Researcher: The target is a bacterial NADPH-dependent FMN reductase-like domain-containing protein, possibly just one domain of it.

Target sequence: MQILAISGSLRAKSSNTAVLQAASILAPKEIEIILYSGLANLPHFNPDLDCEPLPDAVISLRQQIKSSDAIMISSPEYAHGVPGSCKNALDWLVSSTEFPGKLVALINTNPRATIALSSLREILVTMSAQIVEPANLTLNLAGRGLNTEGIVADEELSKSLGKAIRRLGEA

The starting design, an 82-residue minibinder: GGRRRRRRERRKRRRKNNPSLRGSAKYLRGMAAEIDGELSDQQRALADELEAALAKDPDEKEAEALKARITDLIRQFYRLID

Backbone model:
Amino acid sequence: MQILAISGSLRAKSSNTAVLQAASILAPKEIEIILYSGLANLPHFNPDLDCEPLPDAVISLRQQIKSSDAIMISSPEYAHGVPGSCKNALDWLVSSTEFPGKLVALINTNPRATIALSSLREILVTMSAQIVEPANLTLNLAGRGLNTEGIVADEELSKSLGKAIRRLGEA
Amino acid sequence: GGRRRRRRERRKRRRKNNPSLRGSAKYLRGMAAEIDGELSDQQRALADELEAALAKDPDEKEAEALKARITDLIRQFYRLID
Repeated sequence: MQILAISGSLRAKSSNTAVLQAASILAPKEIEIILYSGLANLPHFNPDLDCEPLPDAVISLRQQIKSSDAIMISSPEYAHGVPGSCKNALDWLVSSTEFPGKLVALINTNPRATIALSSLREILVTMSAQIVEPANLTLNLAGRGLNTEGIVADEELSKSLGKAIRRLGEA
Repeated sequence: GGRRRRRRERRKRRRKNNPSLRGSAKYLRGMAAEIDGELSDQQRALADELEAALAKDPDEKEAEALKARITDLIRQFYRLID
């Protein structure tokens, strides 16, 4: 089983990226978690460009969505919203036939960041992704300075993350 | 052996296509409710066709042809509302 993990942050030291890297380490042997690395390379969504040939970065995104059995998204909240780069990736998926029906788990790393999460849920629902509620997880990582290794080493964080991974794999 | 492998590969592809086609039918109906006219009618008609096709467990060729038509109507929607 393959899970595509998408961090909504471009920051090198983002907790959203760190938690997805930790998930990749913690995944059981039957689950492969692959981090999407193309977020910064996507052109701005423009419906005039949503035709053949598609931009190479868009083709790569859609191929990785197609290859995945499920998606795991961890996104920060910027200005009470979904980050522009993350929303742009979702915009490029509006005409994809591989995104509707896709299983999605939402990882939130800041319990106070509820407005972007609510918006992200609505985007996913309207695009007919299948949110796997039992696999959704909120962790309190804000202000703790934890990196990937720190998350893996923390007994409670790694247990919660491992549970979310298994629940997504079981859907 | 080779017959068993081909059967497993066909099952795997169908398992990925059926959720995609089902999700697409729901998505098309959502878009159709946002507009009036010919495109709205086409989106609902394709959604009906997807549901009927799913009842018959479409093969890969049928699924790919349906996906091309789905993409076309979604692209028309975004050109229409913009």

Where does it sit on the target?

Modeller: Its first and third helices lie across a surface of loops and helices. Helix 1 reaches a largely nonpolar patch formed by the target's V94, P100, T126 and M127. Helix 3 runs past the target's T97 and S95 toward the acidic D50 and E52. All structures and outcomes here are computed, with nothing measured in an experiment.

Researcher: What does I74->V do in binder helix 3?

Modeller: Predicted binding is improved, and this mutant becomes the running best. Valine rests against the target's S95, just as isoleucine does. It keeps the branched, nonpolar shape with one carbon fewer and may fit more comfortably, though the contacts don't explain the gain.

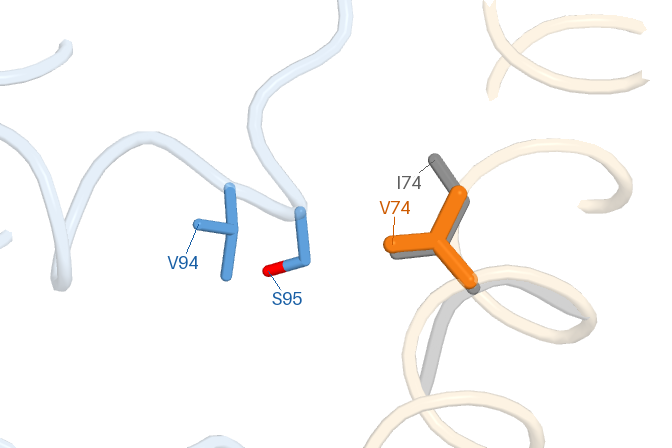
I74->V beside target V94 and S95, with the old side chain gray, the new one orange and target residues blue. These views use one predicted model apiece and draw its polar contacts as dashes; only those that persist from model to model count as bonds in the text.

Researcher: And R3->G, near the beginning of helix 1?

Modeller: The edit is predicted to be neutral and is not kept. Neither arginine nor glycine makes a lasting contact with the target, so this positive charge appears dispensable.

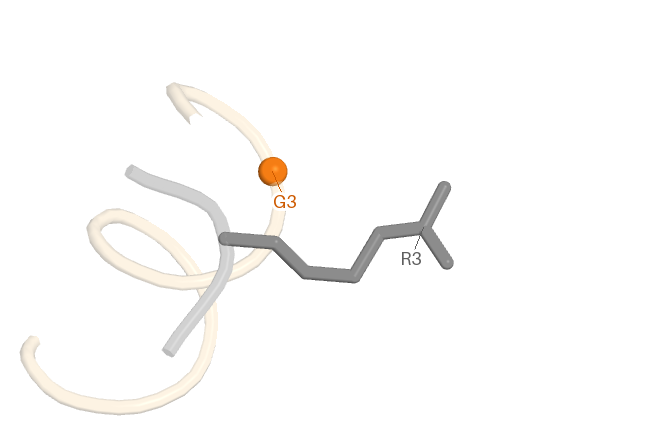
R3->G, with no target residue near enough to draw.

Researcher: What about D82->S, at the binder's C-terminus?

Modeller: It is strongly favored by the calculation and joins the running best. Either residue only grazes the target's P47, but elsewhere the backbone of binder G23 gains a hydrogen bond to target S128. Removing a negative charge near an acidic stretch of the target may help the binder settle, although the local contacts don't establish that.

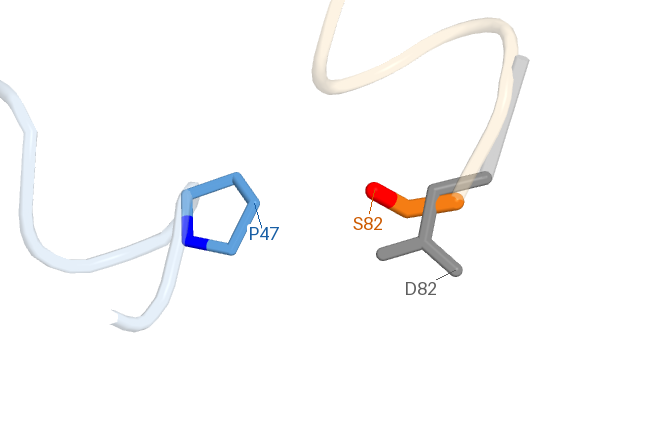
D82->S beside target P47.

Researcher: What happens with S82->W at that same position?

Modeller: Predicted binding is greatly reduced, so serine stays. Tryptophan loses the light touch on target P47 without finding another partner, and the bond from binder G23 to target S128 disappears. The large ring may be hard to accommodate at this end of the chain.

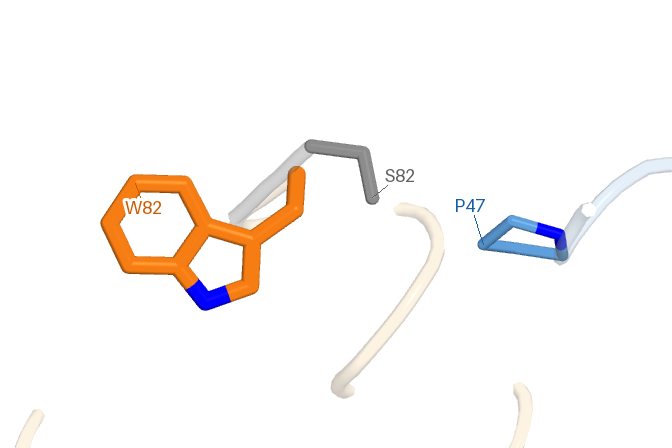
S82->W, shown with target P47.

Researcher: How does K16->L + Y27->F + R75->Y fare?

Modeller: The combination is predicted to be highly deleterious and is dropped. In the running best, binder K16 hydrogen-bonds to the backbone of target S67 and pairs with D69. Binder Y27 hydrogen-bonds to the backbone of target V94, while binder R75 forms salt bridges with target D50 and E52. The edits remove the groups behind those interactions, but the mutant cannot be placed reliably on the target, and no single edit can be blamed.

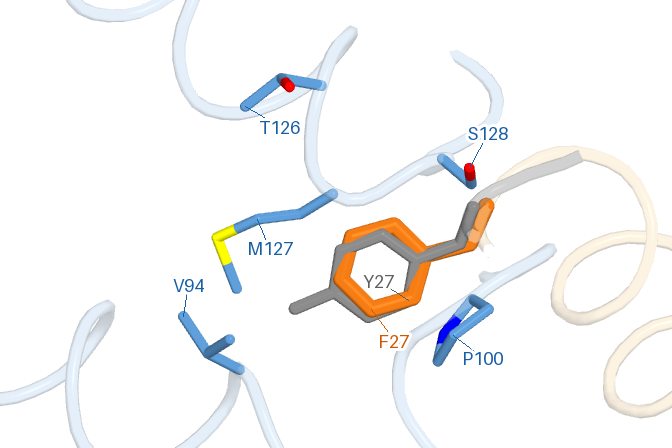
The Y27->F edit of this mutant, with target V94, P100, T126, M127 and S128.

Researcher: What about Y27->R alone, in helix 1?

Modeller: The calculation disfavors it, and tyrosine remains. Arginine preserves the hydrogen bond to the target's V94 backbone and lies against V94, P100, M127 and S128. However, the contact with T126 and the bond from its own backbone to S128 are lost, even as binder Y78 gains contact with target P47. A flexible, charged side chain probably suits this patch less well than an aromatic ring.

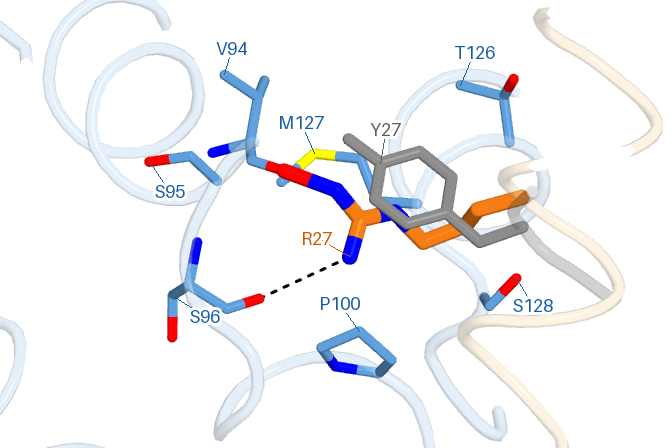
Y27->R among target V94, S95, S96, P100, T126, M127 and S128.

Researcher: And R3->G again, now that the binder carries S82?

Modeller: Predicted binding is unchanged, as is the running best. Position 3 still has no stable partner on the target, with or without its side chain.

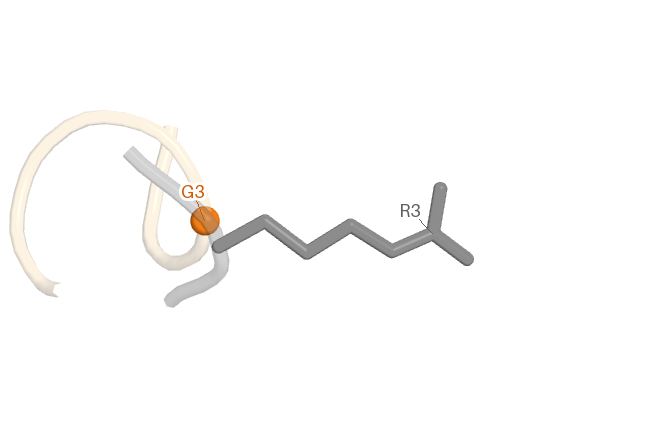
R3->G, with no target residue within drawing range.

Researcher: What does K26->S do in helix 1?

Modeller: It comes out neutral in the calculation, so lysine is retained. Both side chains merely brush the target's S128. Although position 26 adjoins binder Y27, its length and charge seem to matter little.

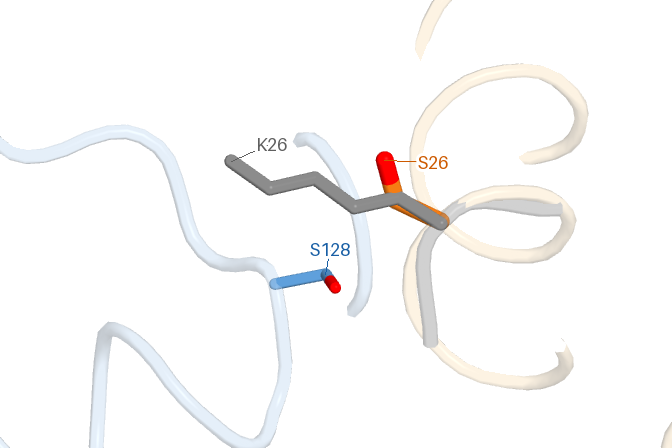
K26->S next to target S128.

Researcher: How about R75->N in helix 3?

Modeller: Predicted binding is sharply reduced, and the edit is discarded. Arginine lies against target D50, hydrogen-bonds to its backbone and forms salt bridges with D50 and E52, despite the target's positive R62 nearby. Asparagine is shorter and uncharged, so it probably cannot hold this acidic loop. The mutant's placement is too uncertain to describe its contacts.

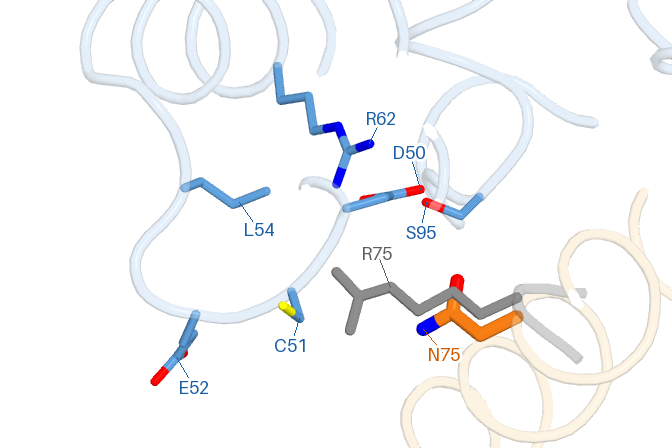
R75->N with target D50, C51, E52, L54, R62 and S95.

Researcher: And R75->H?

Modeller: This is strongly disfavored by the calculation too, so arginine stays. Histidine still touches target D50 and bonds to its backbone, and it adds a hydrogen bond to S95, but the salt bridges vanish. Hydrogen bonds from binder G23, T71 and R79 to target S128, S95 and D50, respectively, also go. Since histidine is mostly uncharged, the likely lesson is that touching this loop cannot replace pairing with its charges.

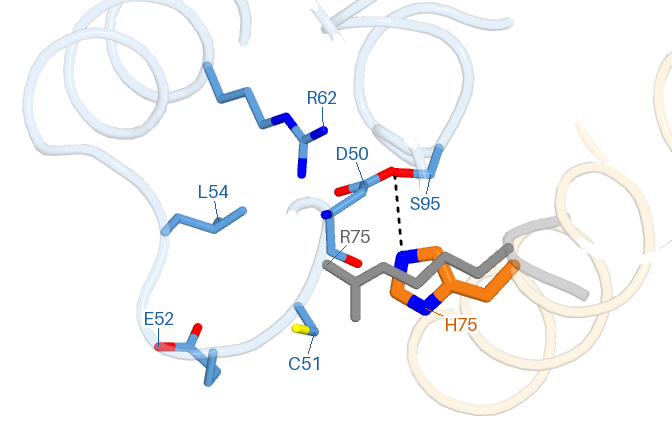
R75->H with target D50, C51, E52, L54, R62 and S95.

Researcher: What comes of Y27->E + Q42->E + I70->V?

Modeller: Predicted binding is much reduced, and none of these edits is carried forward. Beforehand, binder Y27 covers the nonpolar patch, binder I70 leans on target T97, and Q42 in helix 2 has no regular target contact. No dependable arrangement emerges for the mutant. Putting glutamate against a nonpolar surface is a plausible cost, but its effect cannot be separated from the others.

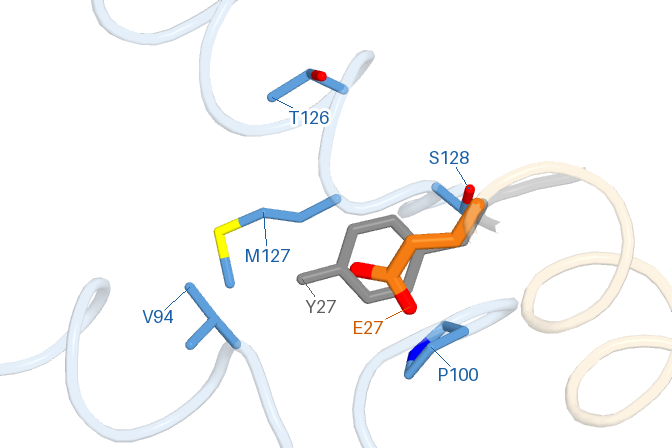
The Y27->E edit of this mutant, with target V94, P100, T126, M127 and S128.

Researcher: What about P19->I in helix 1?

Modeller: It is predicted to be beneficial and enters the running best. Proline only skims the target's P100 and G101, whereas isoleucine settles against G101. Glycine leaves its backbone accessible, and a larger nonpolar side chain may cover it better. The bond from binder G23 to target S128 is lost, so that bond is apparently not essential.

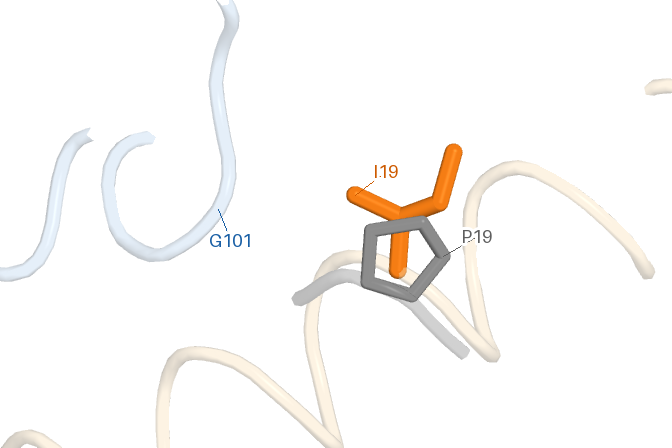
P19->I beside target G101.

Researcher: With I19 in place, what does R75->A do?

Modeller: The calculation heavily disfavors it, and R75 is kept. In this running best, arginine meets target D50 through a salt bridge, packing and a hydrogen bond to its backbone. Alanine maintains no contact with the target. As with asparagine and histidine, the result suggests a need for both reach and positive charge.

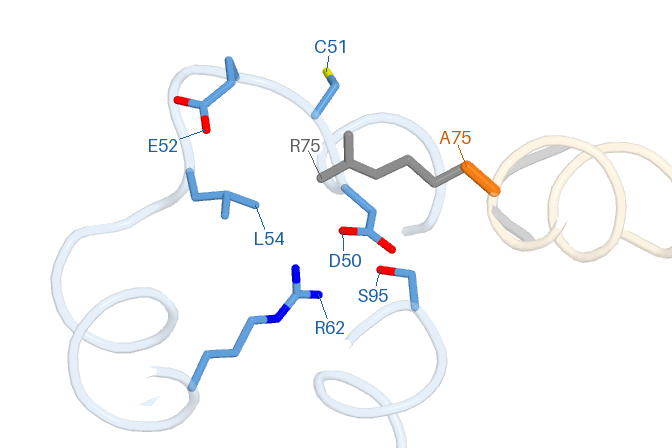
R75->A with target D50, C51, E52, L54, R62 and S95.

Researcher: How does S20->E + G23->A + E64->Q turn out?

Modeller: Predicted binding is improved, and all three edits pass into the running best. Binder A23 sits against target P100, which glycine hardly reaches, and alanine generally steadies a helix. Binder E20 trades serine's hydrogen bond to the target's T97 backbone for contact with E98, despite their like charges. Position 64 makes no sustained contact either way. Meanwhile, binder K16 loses its links to target S67 and D69 and approaches the positive K102. The added methyl at 23 might outweigh these apparent costs, but no mutant isolates it.

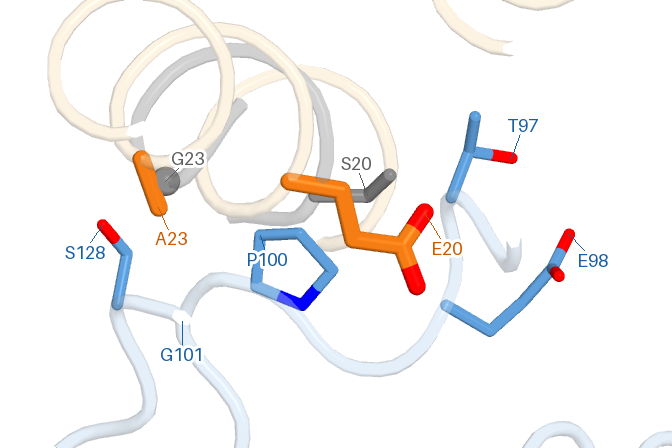
S20->E + G23->A with target T97, E98, P100, G101 and S128.

Researcher: What does Y27->F do on its own?

Modeller: It is predicted to be deleterious, so tyrosine stays. Phenylalanine keeps the contacts with target T126 and M127, and its backbone still bonds to S128. Without the hydroxyl, it loses the hydrogen bond to the V94 backbone, along with packing against V94 and P100. Taken with the arginine mutant, this suggests that the site prefers a ring and a hydrogen-bond donor together.

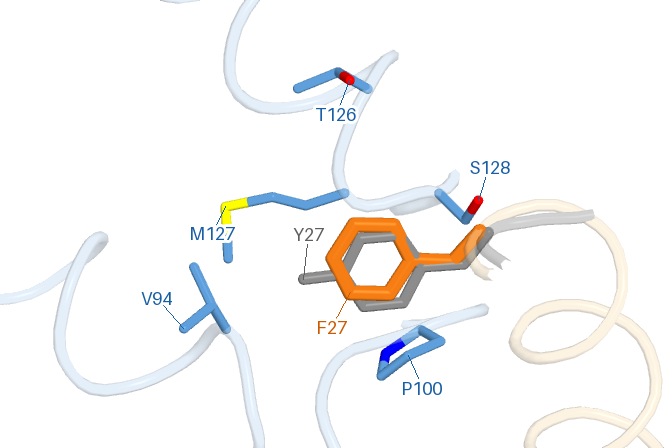
Y27->F among target V94, P100, T126, M127 and S128.

Researcher: And R3->G + L50->I + K61->A, one edit in each helix?

Modeller: Together they leave predicted binding essentially unchanged, and the running best stands. None of these positions engages the target consistently, before or after. A hydrogen bond from binder R79 to the backbone of target P47 disappears without evident cost.

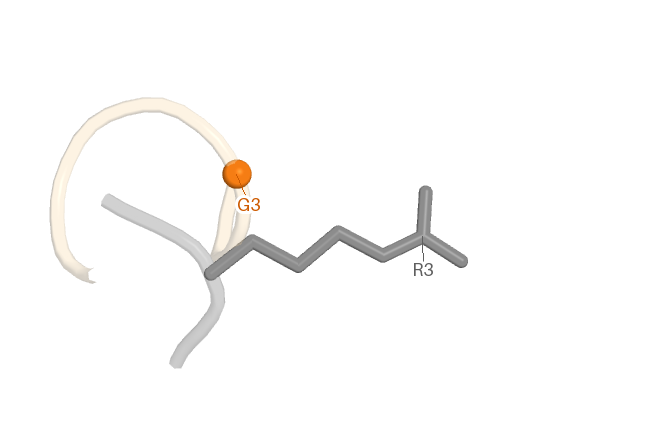
The R3->G edit of this mutant, with no target residue close enough to show.

Researcher: Which design is best overall?

Modeller: The one carrying P19->I + S20->E + G23->A + E64->Q + I74->V + D82->S. Its predicted binding is greatly improved over the start, and its interface is modelled with confidence.

Its sequence: GGRRRRRRERRKRRRKNNIELRASAKYLRGMAAEIDGELSDQQRALADELEAALAKDPDEKEAQALKARITDLVRQFYRLIS

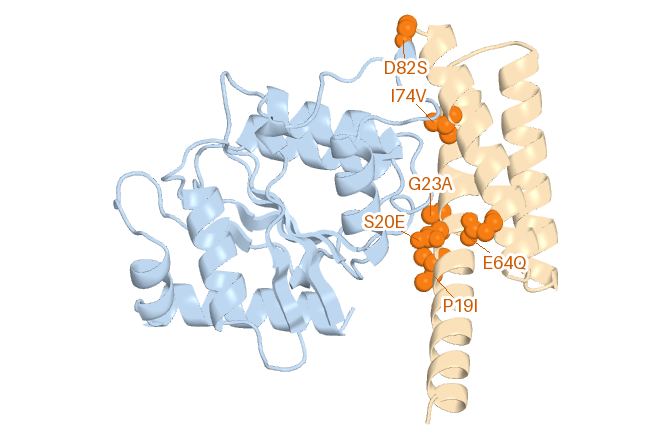
The whole final complex, with the target pale blue, the binder pale orange and side chains that differ from the start as orange spheres.

Researcher: So what does this target want from a binder?

Modeller: The predictions favor two anchors: tyrosine at binder position 27, covering the nonpolar patch while bonding to the target's V94 backbone, and a long, positive arginine at 75, facing target D50 and E52.

Around them, the calculation prefers isoleucine at 19 against target G101, the compact valine at 74 against target S95, and a small, uncharged serine at 82. Alanine at 23, against target P100, is favored as part of a set with binder E20 and Q64. Binder K16, K67, I70, T71, Y78 and R79 also line the modelled interface, though no mutant tests any of them alone. Positions 3, 26, 50 and 61 tolerate the edits tried.

The predictions argue against shorter, uncharged residues at 75, against a charge or a missing hydroxyl at 27, and against aspartate or a bulky tryptophan at 82.